Student: A methionine stands out at this site, on a helix that also carries glutamates, beside a beta strand. What protein is it in, and what binder do we start from?

Tutor: The target is the large ribosomal RNA subunit accumulation protein YceD from Legionella spiritensis, and the design is a 92-residue minibinder. All structures and outcomes here are computed, so any statement about binding is a prediction from a modelled interface, with nothing measured.

Student: So this is the target: MLVRLRSAPLQTLQHIELELTERIPSYIDSPVNVQCDYRIEQRDDYYLMSLAVSGHLTVVCQRCLHSFPYHYSNHTDIAICASEEKAEKLMTDYDCIVAPNYTISLQDLIADELYLYTPENHPEKDTCDPGTTAYIRIDNAI

And this is the starting binder: GELDRRETITLRRRVELGGRPATVEIIAEVSPADFPRARAVIFNSTSVAAELAALRALVKAPDLSGPVRVRVRIRYDDGSVRLLQLDSRDRR

Backbone model:
Amino acid sequence: MLVRLRSAPLQTLQHIELELTERIPSYIDSPVNVQCDYRIEQRDDYYLMSLAVSGHLTVVCQRCLHSFPYHYSNHTDIAICASEEKAEKLMTDYDCIVAPNYTISLQDLIADELYLYTPENHPEKDTCDPGTTAYIRIDNAI
Amino acid sequence: GELDRRETITLRRRVELGGRPATVEIIAEVSPADFPRARAVIFNSTSVAAELAALRALVKAPDLSGPVRVRVRIRYDDGSVRLLQLDSRDRR
């Protein structure tokens, strides 16, 4: 689903439910069903998107290879800008996306959110070896 | 003084995120006392998700000697860019 910021409803809460089957992190079972609430605010030379995504995921722990259920819930304030120079100034306050044509794919955005904010491993270490959580995938790289 | 001194760590990696090729750049500013720990976090992960999770844990660590600030730039080959910052002094 494309969101064209220049013509999108502003200051209005939008709700959408999505089924994602493509571009999902390999450690998350597909399909992924999420609900997304977003609101778009126009600023002088950028747009600010308030994005809330939630859903029930099944995650394959990359340490022990057993699946666990994960309740995904995340809120991100994202500035959408036309240039990297502007985004570098705004990144102290917001996540930033540079999209010179002010068009974003909501499905790509949410897939990126899943990559950025979903754990690859059990949050609780009861089924995994304690003390090595941050570097579990490194064993395959050595 | 030496407590105000900042060290910078930079890493660039080629990755694919959901089938989208990208270059990830990570720039961390840390105190000298925190440098070995921050360097290990940055250089010992091979996935973006694992690295970001470890960096989020680092900036929340209760035993940091000074501030830790991490900037992440994801440049997709299609021209889109995502930037984010993690800061140990920030709202977390």
């Amino acid at each position: 689903m494309l969101v064209r910021l220049r013509s999108a409803p502003l200051q209005t809460l939008q709700h959408i439910e999505l089924e994602l089957t493509e571009r999902i992190p390999s450690y998350i079972d597909s399909p992924v069903n999420v609900q997304c609430d977003y609101r778009i605010e126009q600023r002088d030379d950028y747009y600010l998107m308030s994005l809330a995504v939630s859903g029930h995921l099944t995650v394959v722990c990359q340490r022990c290879l057993h699946s666990f259920p994960y309740h995904y819930s995340n809120h991100t304030d994202i500035a959408i800008c036309a240039s990297e120079e502007k985004a570098e100034k705004l990144m102290t306050d917001y996540d930033c996306i540079v999209a010179p044509n002010y068009t974003i794919s909501l499905q790509d955005l949410i897939a990126d959110e899943l990559y950025l904010y979903t754990p690859e491993n059990h949050p609780e270490k009861d089924t995994c070896d304690p003390g090595t959580t941050a570097y579990i995938r490194i064993d395959n790289a050595i | 003084g030496e407590l105000d001194r900042r060290e910078t760590i930079t890493l660039r990696r080629r990755v694919e995120l959901g089938g989208r090729p990208a270059t990830v750049e990570i720039i961390a500013e840390v105190s000298p006392a925190d440098f070995p720990r921050a360097r290990a976090v940055i250089f010992n992960s091979t996935s973006v998700a694992a690295e970001l999770a470890a960096l989020r844990a680092l900036v929340k660590a209760p035993d940091l000697s000074g501030p830790v600030r991490v900037r992440v730039r994801i440049r997709y080959d299609d021209g889109s860019v995502r930037l984010l910052q993690l800061d140990s002094r920030d709202r977390r």

How do they meet?

Tutor: The binder's fourth strand pairs with a target strand, with backbone hydrogen bonds from binder V81 and L83 to target V98 and C96. Binder L83 and R71 rest against that methionine, M91. Several binder arginines form salt bridges with acidic target residues, and the binder's second helix lies against target Y115, L116 and Y117. This design is our first baseline, and each variant is compared with the best design so far.

Student: What does G18A do, in a binder loop?

Tutor: It scores about level with the baseline, which stays. The glycine only grazes target R23, while alanine packs against it, but that small addition makes no evident difference.

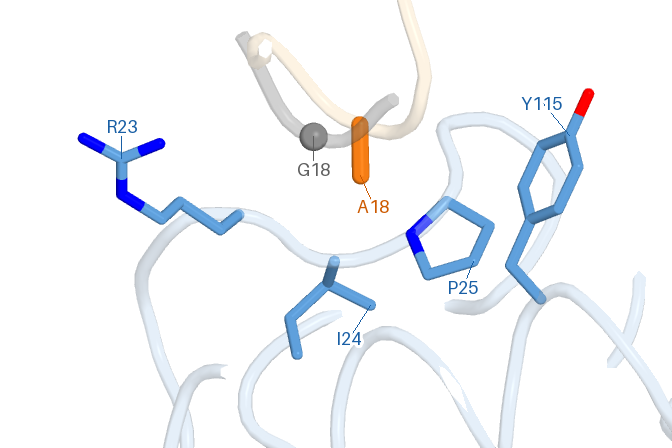
G18A beside target R23 and Y115, with the old side chain gray, the new one orange and target residues blue. Only one of the repeated predictions is pictured each time, with dashes for its possible hydrogen bonds; only those that persist from model to model count as bonds in the text.

Student: And L84F, on the binder's fourth strand?

Tutor: That mutation is expected to enhance affinity. The leucine hardly reaches target M91 and D95, whereas phenylalanine packs against D95 and L116. Binder L83 stops packing on target C96, though their backbone bond remains. The larger ring probably covers surface that leucine leaves open. F84 enters the baseline.

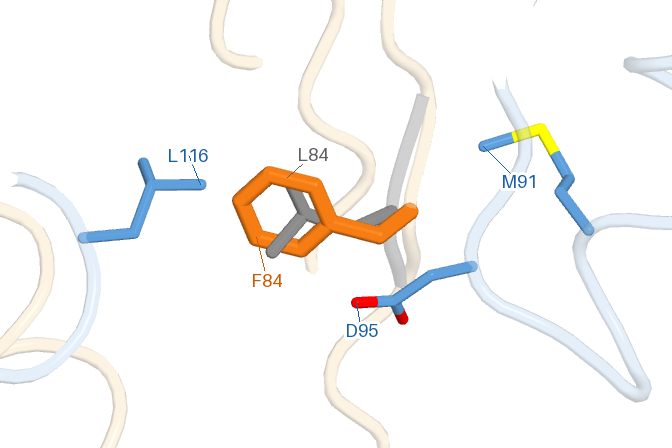
L84F with target M91, D95 and L116.

Student: How about V72L, R75T and R82M together?

Tutor: The variant scores far below the baseline and is dropped. No reliable bound arrangement emerges, so we only know the old contacts. Binder V72 brushes target M91, R75 forms a salt bridge with target E84, and R82 bridges to D95 and E113 while leaning on L116. Removing two positive charges from this acidic surface is a plausible cause, though no mutation is tested separately.

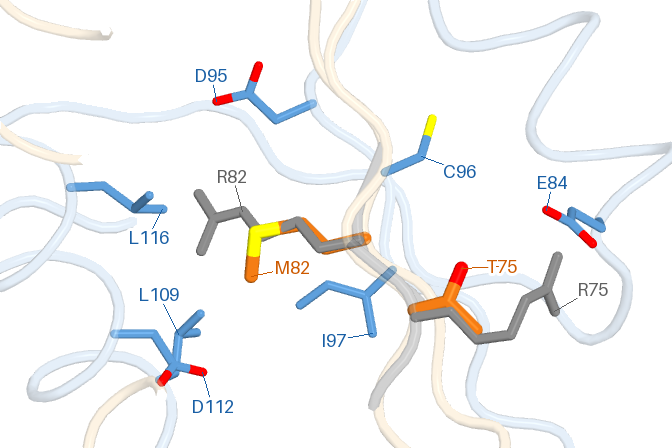
R82M and R75T among target residues including E84, D95 and L116.

Student: What happens with V81E, F84L and D90E?

Tutor: They are expected to reduce affinity sharply, so the baseline stands. Binder E81 keeps the backbone bond to target V98 but puts a negative charge next to target E84. Leucine at binder position 84 gives up the ring's packing on D95 and L116, and E90, in a loop, just skims target T92. Charge repulsion and the missing ring probably both contribute, despite some added packing by binder R82 and L83.

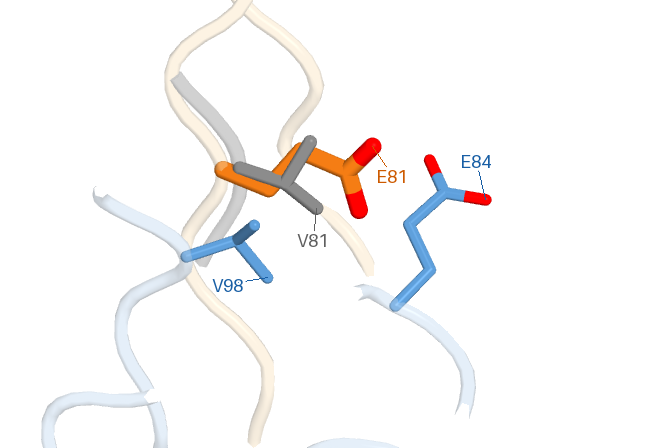
V81E next to target E84 and V98.

Student: What about R71Q, on the binder's third strand?

Tutor: Predicted affinity is essentially unchanged, and R71 stays. Glutamine packs against target M91 as arginine does, which suggests that this contact needs no positive charge.

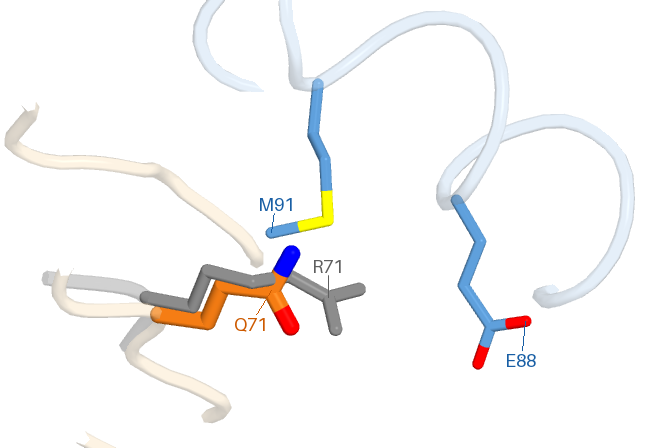
R71Q near target E88 and M91.

Student: How do L17Y, S47F and L83V fare?

Tutor: This combination scores far below the baseline and is discarded. The model cannot place it on the target with confidence. In the baseline, binder L17 packs on target Y115, S47 hydrogen bonds to E120, and L83 covers M91 while pairing with C96. Phenylalanine lacks serine's hydroxyl and valine has less reach than leucine, but their separate effects are unknown.

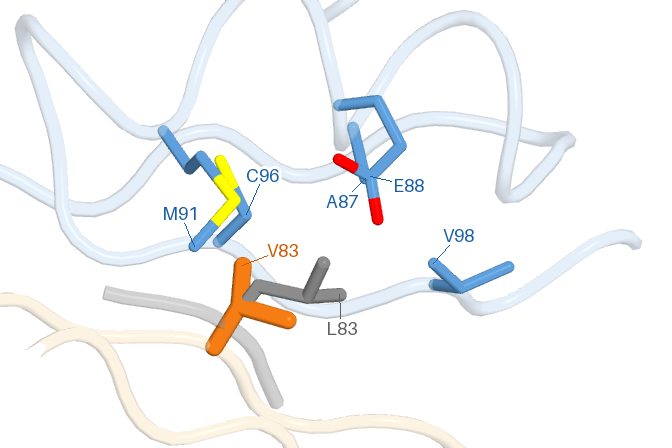
L83V facing target A87, M91 and C96.

Student: And G18A with V81A and L83F?

Tutor: Together they are expected to enhance affinity, and all three join the baseline. Binder A18 packs on target R23 and hydrogen bonds to it through the backbone. A81 keeps its pairing with target V98 but no longer presses on E84. F83 retains the bond to C96 and spreads across E84, A87 and M91 on the target helix, while binder R75 adds packing on E84. A smaller residue at 81 may let the strand and helix fit together better, but the gain belongs to the set.

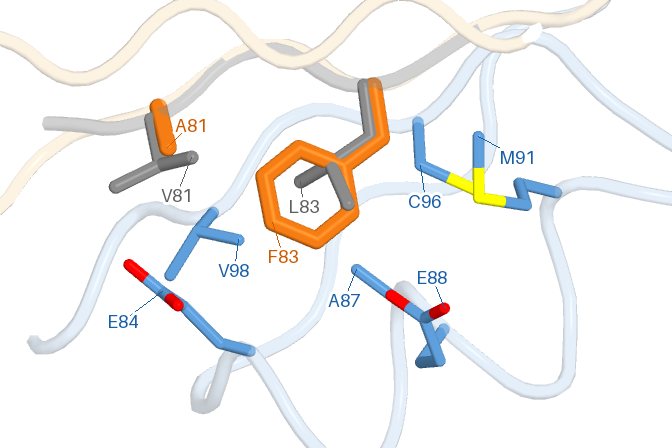
L83F and V81A against target E84, A87, M91 and V98.

Student: What does the loop mutation S45D do?

Tutor: It scores on a par with the baseline and is not adopted. Neither serine nor aspartate makes lasting contact with the target. Elsewhere, binder L17 loses a backbone hydrogen bond to target R23 at no apparent cost.

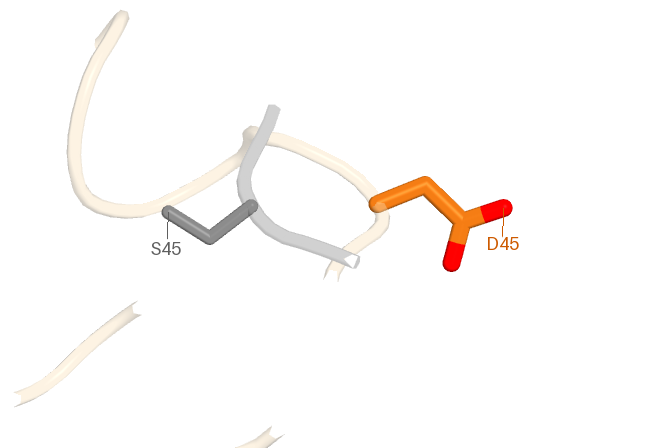
S45D, with no target residue close enough to draw.

Student: How about A18G, E29T and Y76F?

Tutor: Little change in affinity is expected, so the baseline holds. Binder G18 loses the packing on target R23 but makes backbone hydrogen bonds to R23 and Y115. Position 29 stays clear of the target. F76, lacking tyrosine's hydroxyl, loses the hydrogen bond to target D112. That bond and the methyl at 18 both seem dispensable here.

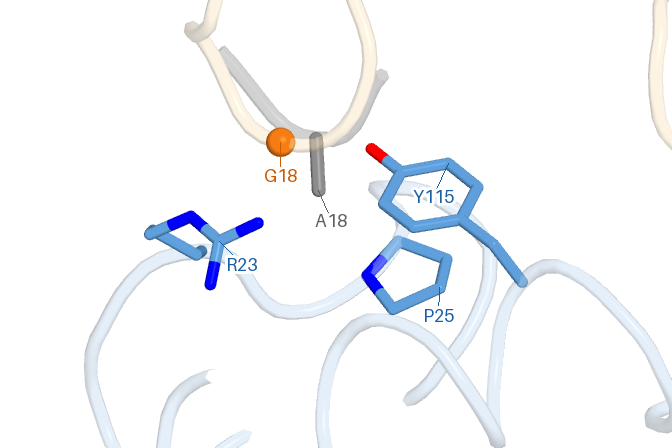
A18G beside target R23, P25 and Y115.

Student: What comes of L52Y, R56M and R71M?

Tutor: They are expected to reduce affinity and are left out. On the binder's second helix, Y52 packs against target L116 and Y117, where leucine scarcely touches L116. However, M56 loses arginine's hydrogen bond to the L116 backbone and its packing on Y117. M71 still lies on target M91 but drops a hydrogen bond to T92, and binder A49 and R82 lose packing too. Since glutamine is tolerated at 71, I suspect the helix mutations more.

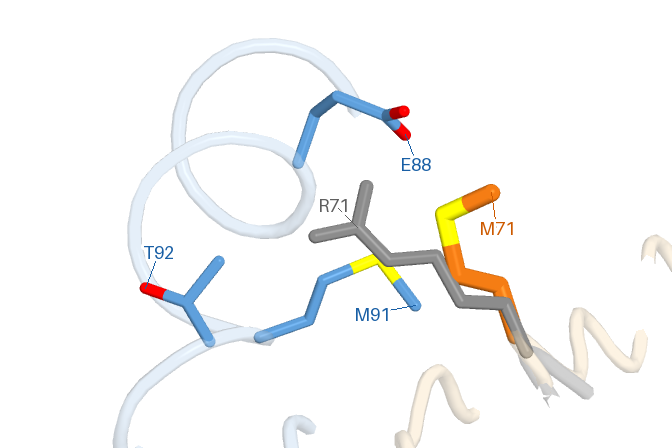
R71M near target E88, M91 and T92.

Student: And R91P, near the binder's C-terminus?

Tutor: It scores much the same as the baseline, which keeps its arginine. Neither residue engages the target steadily from this loop, so there is probably little to gain or lose.

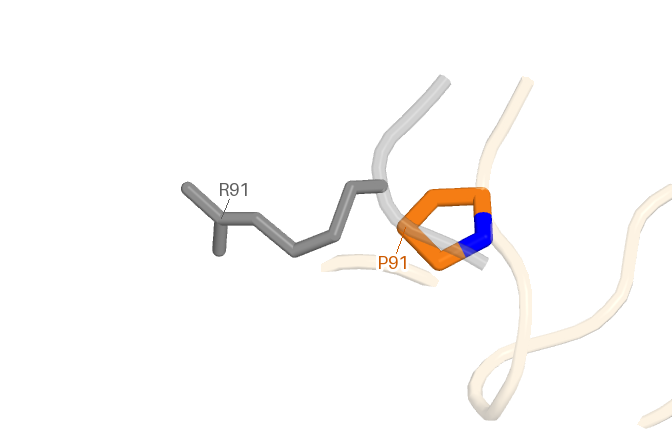
R91P, with no target residue in drawing range.

Student: What about R56I, R73Y and Y76L?

Tutor: That variant scores below the baseline and is set aside. Binder I56 cannot hydrogen bond to the backbone of target L116 through its side chain, and it only grazes Y117. Y73 trades a salt bridge with target E88 for a hydrogen bond and packing on E88 and M91. L76 loses touch with D112. Both variants that replace R56 fall behind, which points to that arginine, although each carries other mutations.

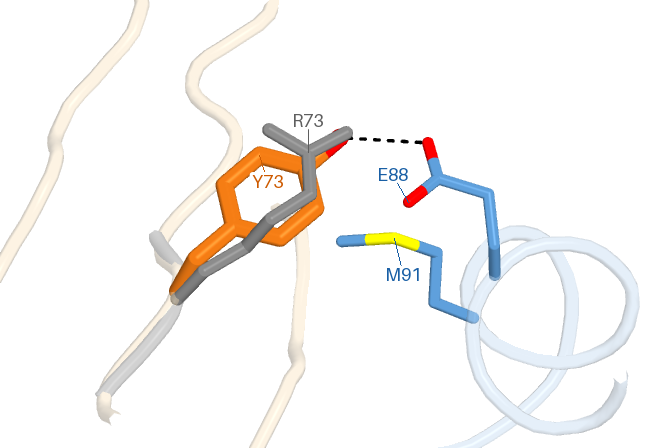
R73Y with target E88 and M91.

Student: How do A50F, R82Y and R92Y compare?

Tutor: A reduction in affinity is expected, and none is kept. Binder F50 gains a backbone hydrogen bond to target E120, while Y92 loses a faint contact with D93. Y82 still packs on target L116 and adds packing on D95, but its links to D95 and E113 are now neutral hydrogen bonds instead of salt bridges. Those two carboxylates likely prefer a positive partner, in keeping with the variant containing R82M.

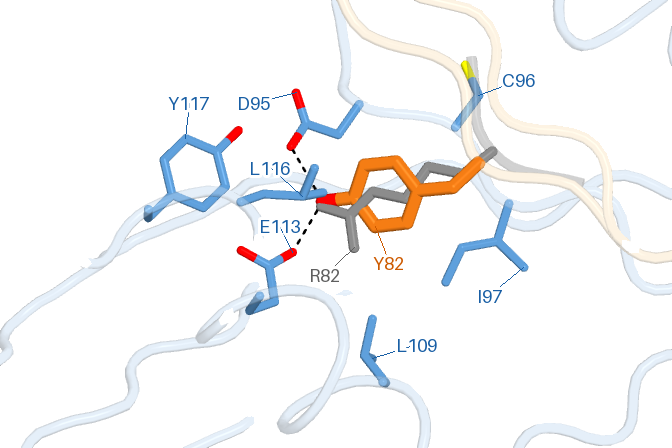
R82Y among target D95, E113 and L116.

Student: What do L11V, A81V and F84L do?

Tutor: They score far below the baseline, which remains in place. Binder position 11 is off the interface with either residue. V81 presses on target E84 again, and binder L84 touches L116 but no longer packs on D95. Binder R73 switches its salt bridge from target E88 to E84, and L17 and A18 lose their backbone bonds to R23. Losing the ring fits the earlier results at 84, and the extra bulk at 81 may add to the cost.

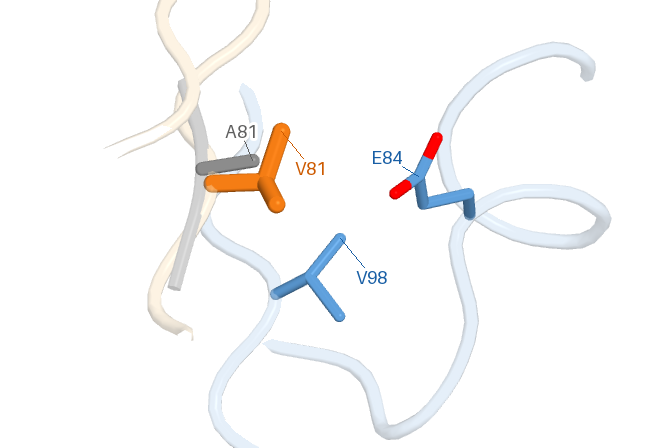
A81V next to target E84 and V98.

Student: And I27T, N44R and F83L?

Tutor: This variant scores roughly even with the baseline and is not carried forward. Binder position 27 makes no steady contact, and R44 merely brushes target D139. L83 keeps the backbone bond to target C96 and packs on E84, A87, E88 and M91. With alanine at 81, leucine apparently covers this helix about as well as phenylalanine does.

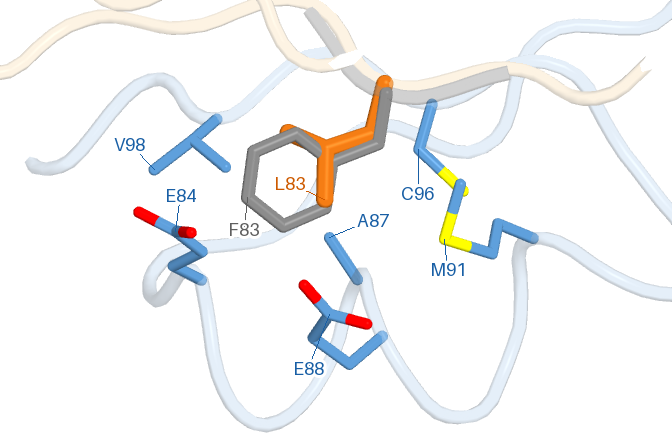
F83L against target E84, A87, E88 and M91.

Student: How about L17E, F83W and F84N?

Tutor: They are expected to reduce affinity greatly, and the baseline is retained. No dependable complex is predicted, so the new contacts are unknown. Glutamate replaces the leucine that packs on target Y115, and asparagine replaces the ring on D95 and L116, making two greasy contacts polar. Tryptophan might also be too large against the M91 helix. Any of these could contribute.

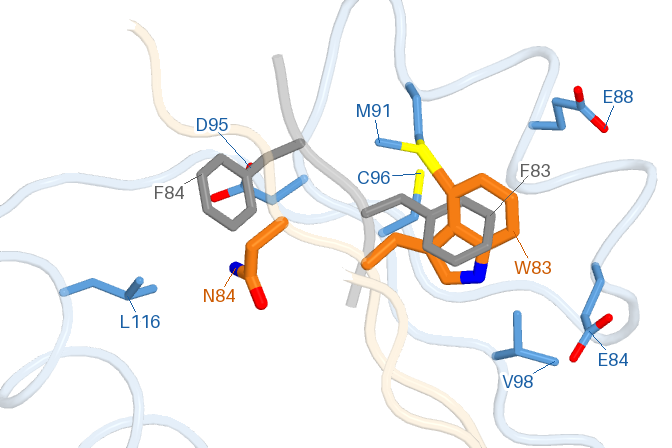
F83W and F84N near target M91, D95 and L116.

Student: What does S88Q do, in the binder's terminal loop?

Tutor: Affinity is expected to stay about the same, and serine remains. Neither side chain holds a contact with the target. Binder R92 picks up contacts with target T76 and Y117, without evident benefit.

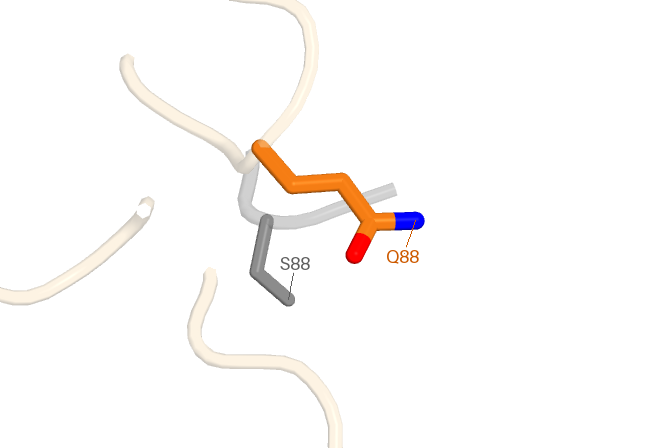
S88Q, with no target residue near enough to show.

Student: And A49L, A81V and F83L?

Tutor: The variant scores far below the baseline and is rejected. On the binder's second helix, L49 keeps packing on target Y115 but loses E120, and binder S47 loses its hydrogen bond to E120. V81 and L83 keep their strand pairing, yet L83 packs only on M91, without the ring's contacts to target E84 and A87. Since F83L is tolerated alongside A81, the likelier causes are the added bulk at 49, at 81, or both.

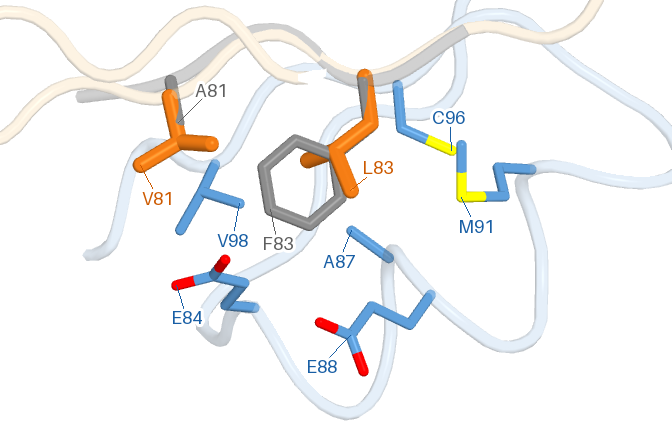
F83L and A81V by target E84, A87, M91 and V98.

Student: Which design is best overall?

Tutor: The one carrying G18A, V81A, L83F and L84F. It scores above the start, and its interface is predicted with confidence.

Its sequence is: GELDRRETITLRRRVELAGRPATVEIIAEVSPADFPRARAVIFNSTSVAAELAALRALVKAPDLSGPVRVRVRIRYDDGSARFFQLDSRDRR

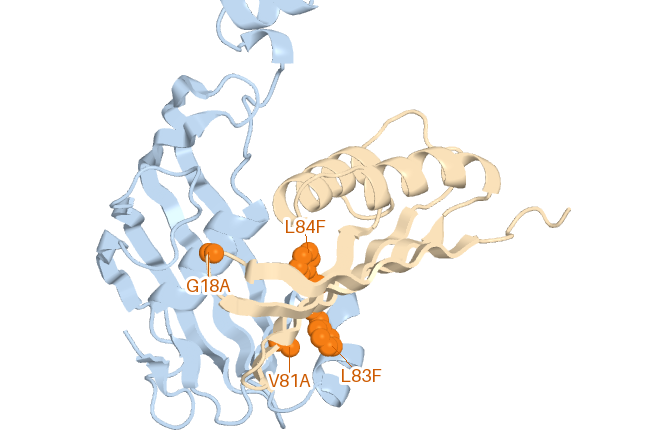
The final complex, with the target pale blue, the binder pale orange and side chains that differ from the start as orange spheres.

Student: So what does this target want from a binder?

Tutor: The predictions favor a binder strand paired with target C96 and V98, with phenylalanine at binder position 84 covering D95 and L116. That is the only mutation that helps on its own. Evidence from combined mutations favors a small alanine at 81 and, alongside it, phenylalanine or leucine at 83 against the M91 helix.

Around that strand, they favor arginine at binder 82 for target D95 and E113, and at 56 for the L116 backbone and Y117. The best design also keeps R73 and R75 facing target E88 and E84, L17 on Y115, and the small S47 and A49 near E120, though none is tested alone.

They argue against a negative charge at binder 81 beside target E84, a smaller or polar residue at binder 84, and neutral replacements for R56 or R82. Mutations in loops that do not reach the target are predicted to change little.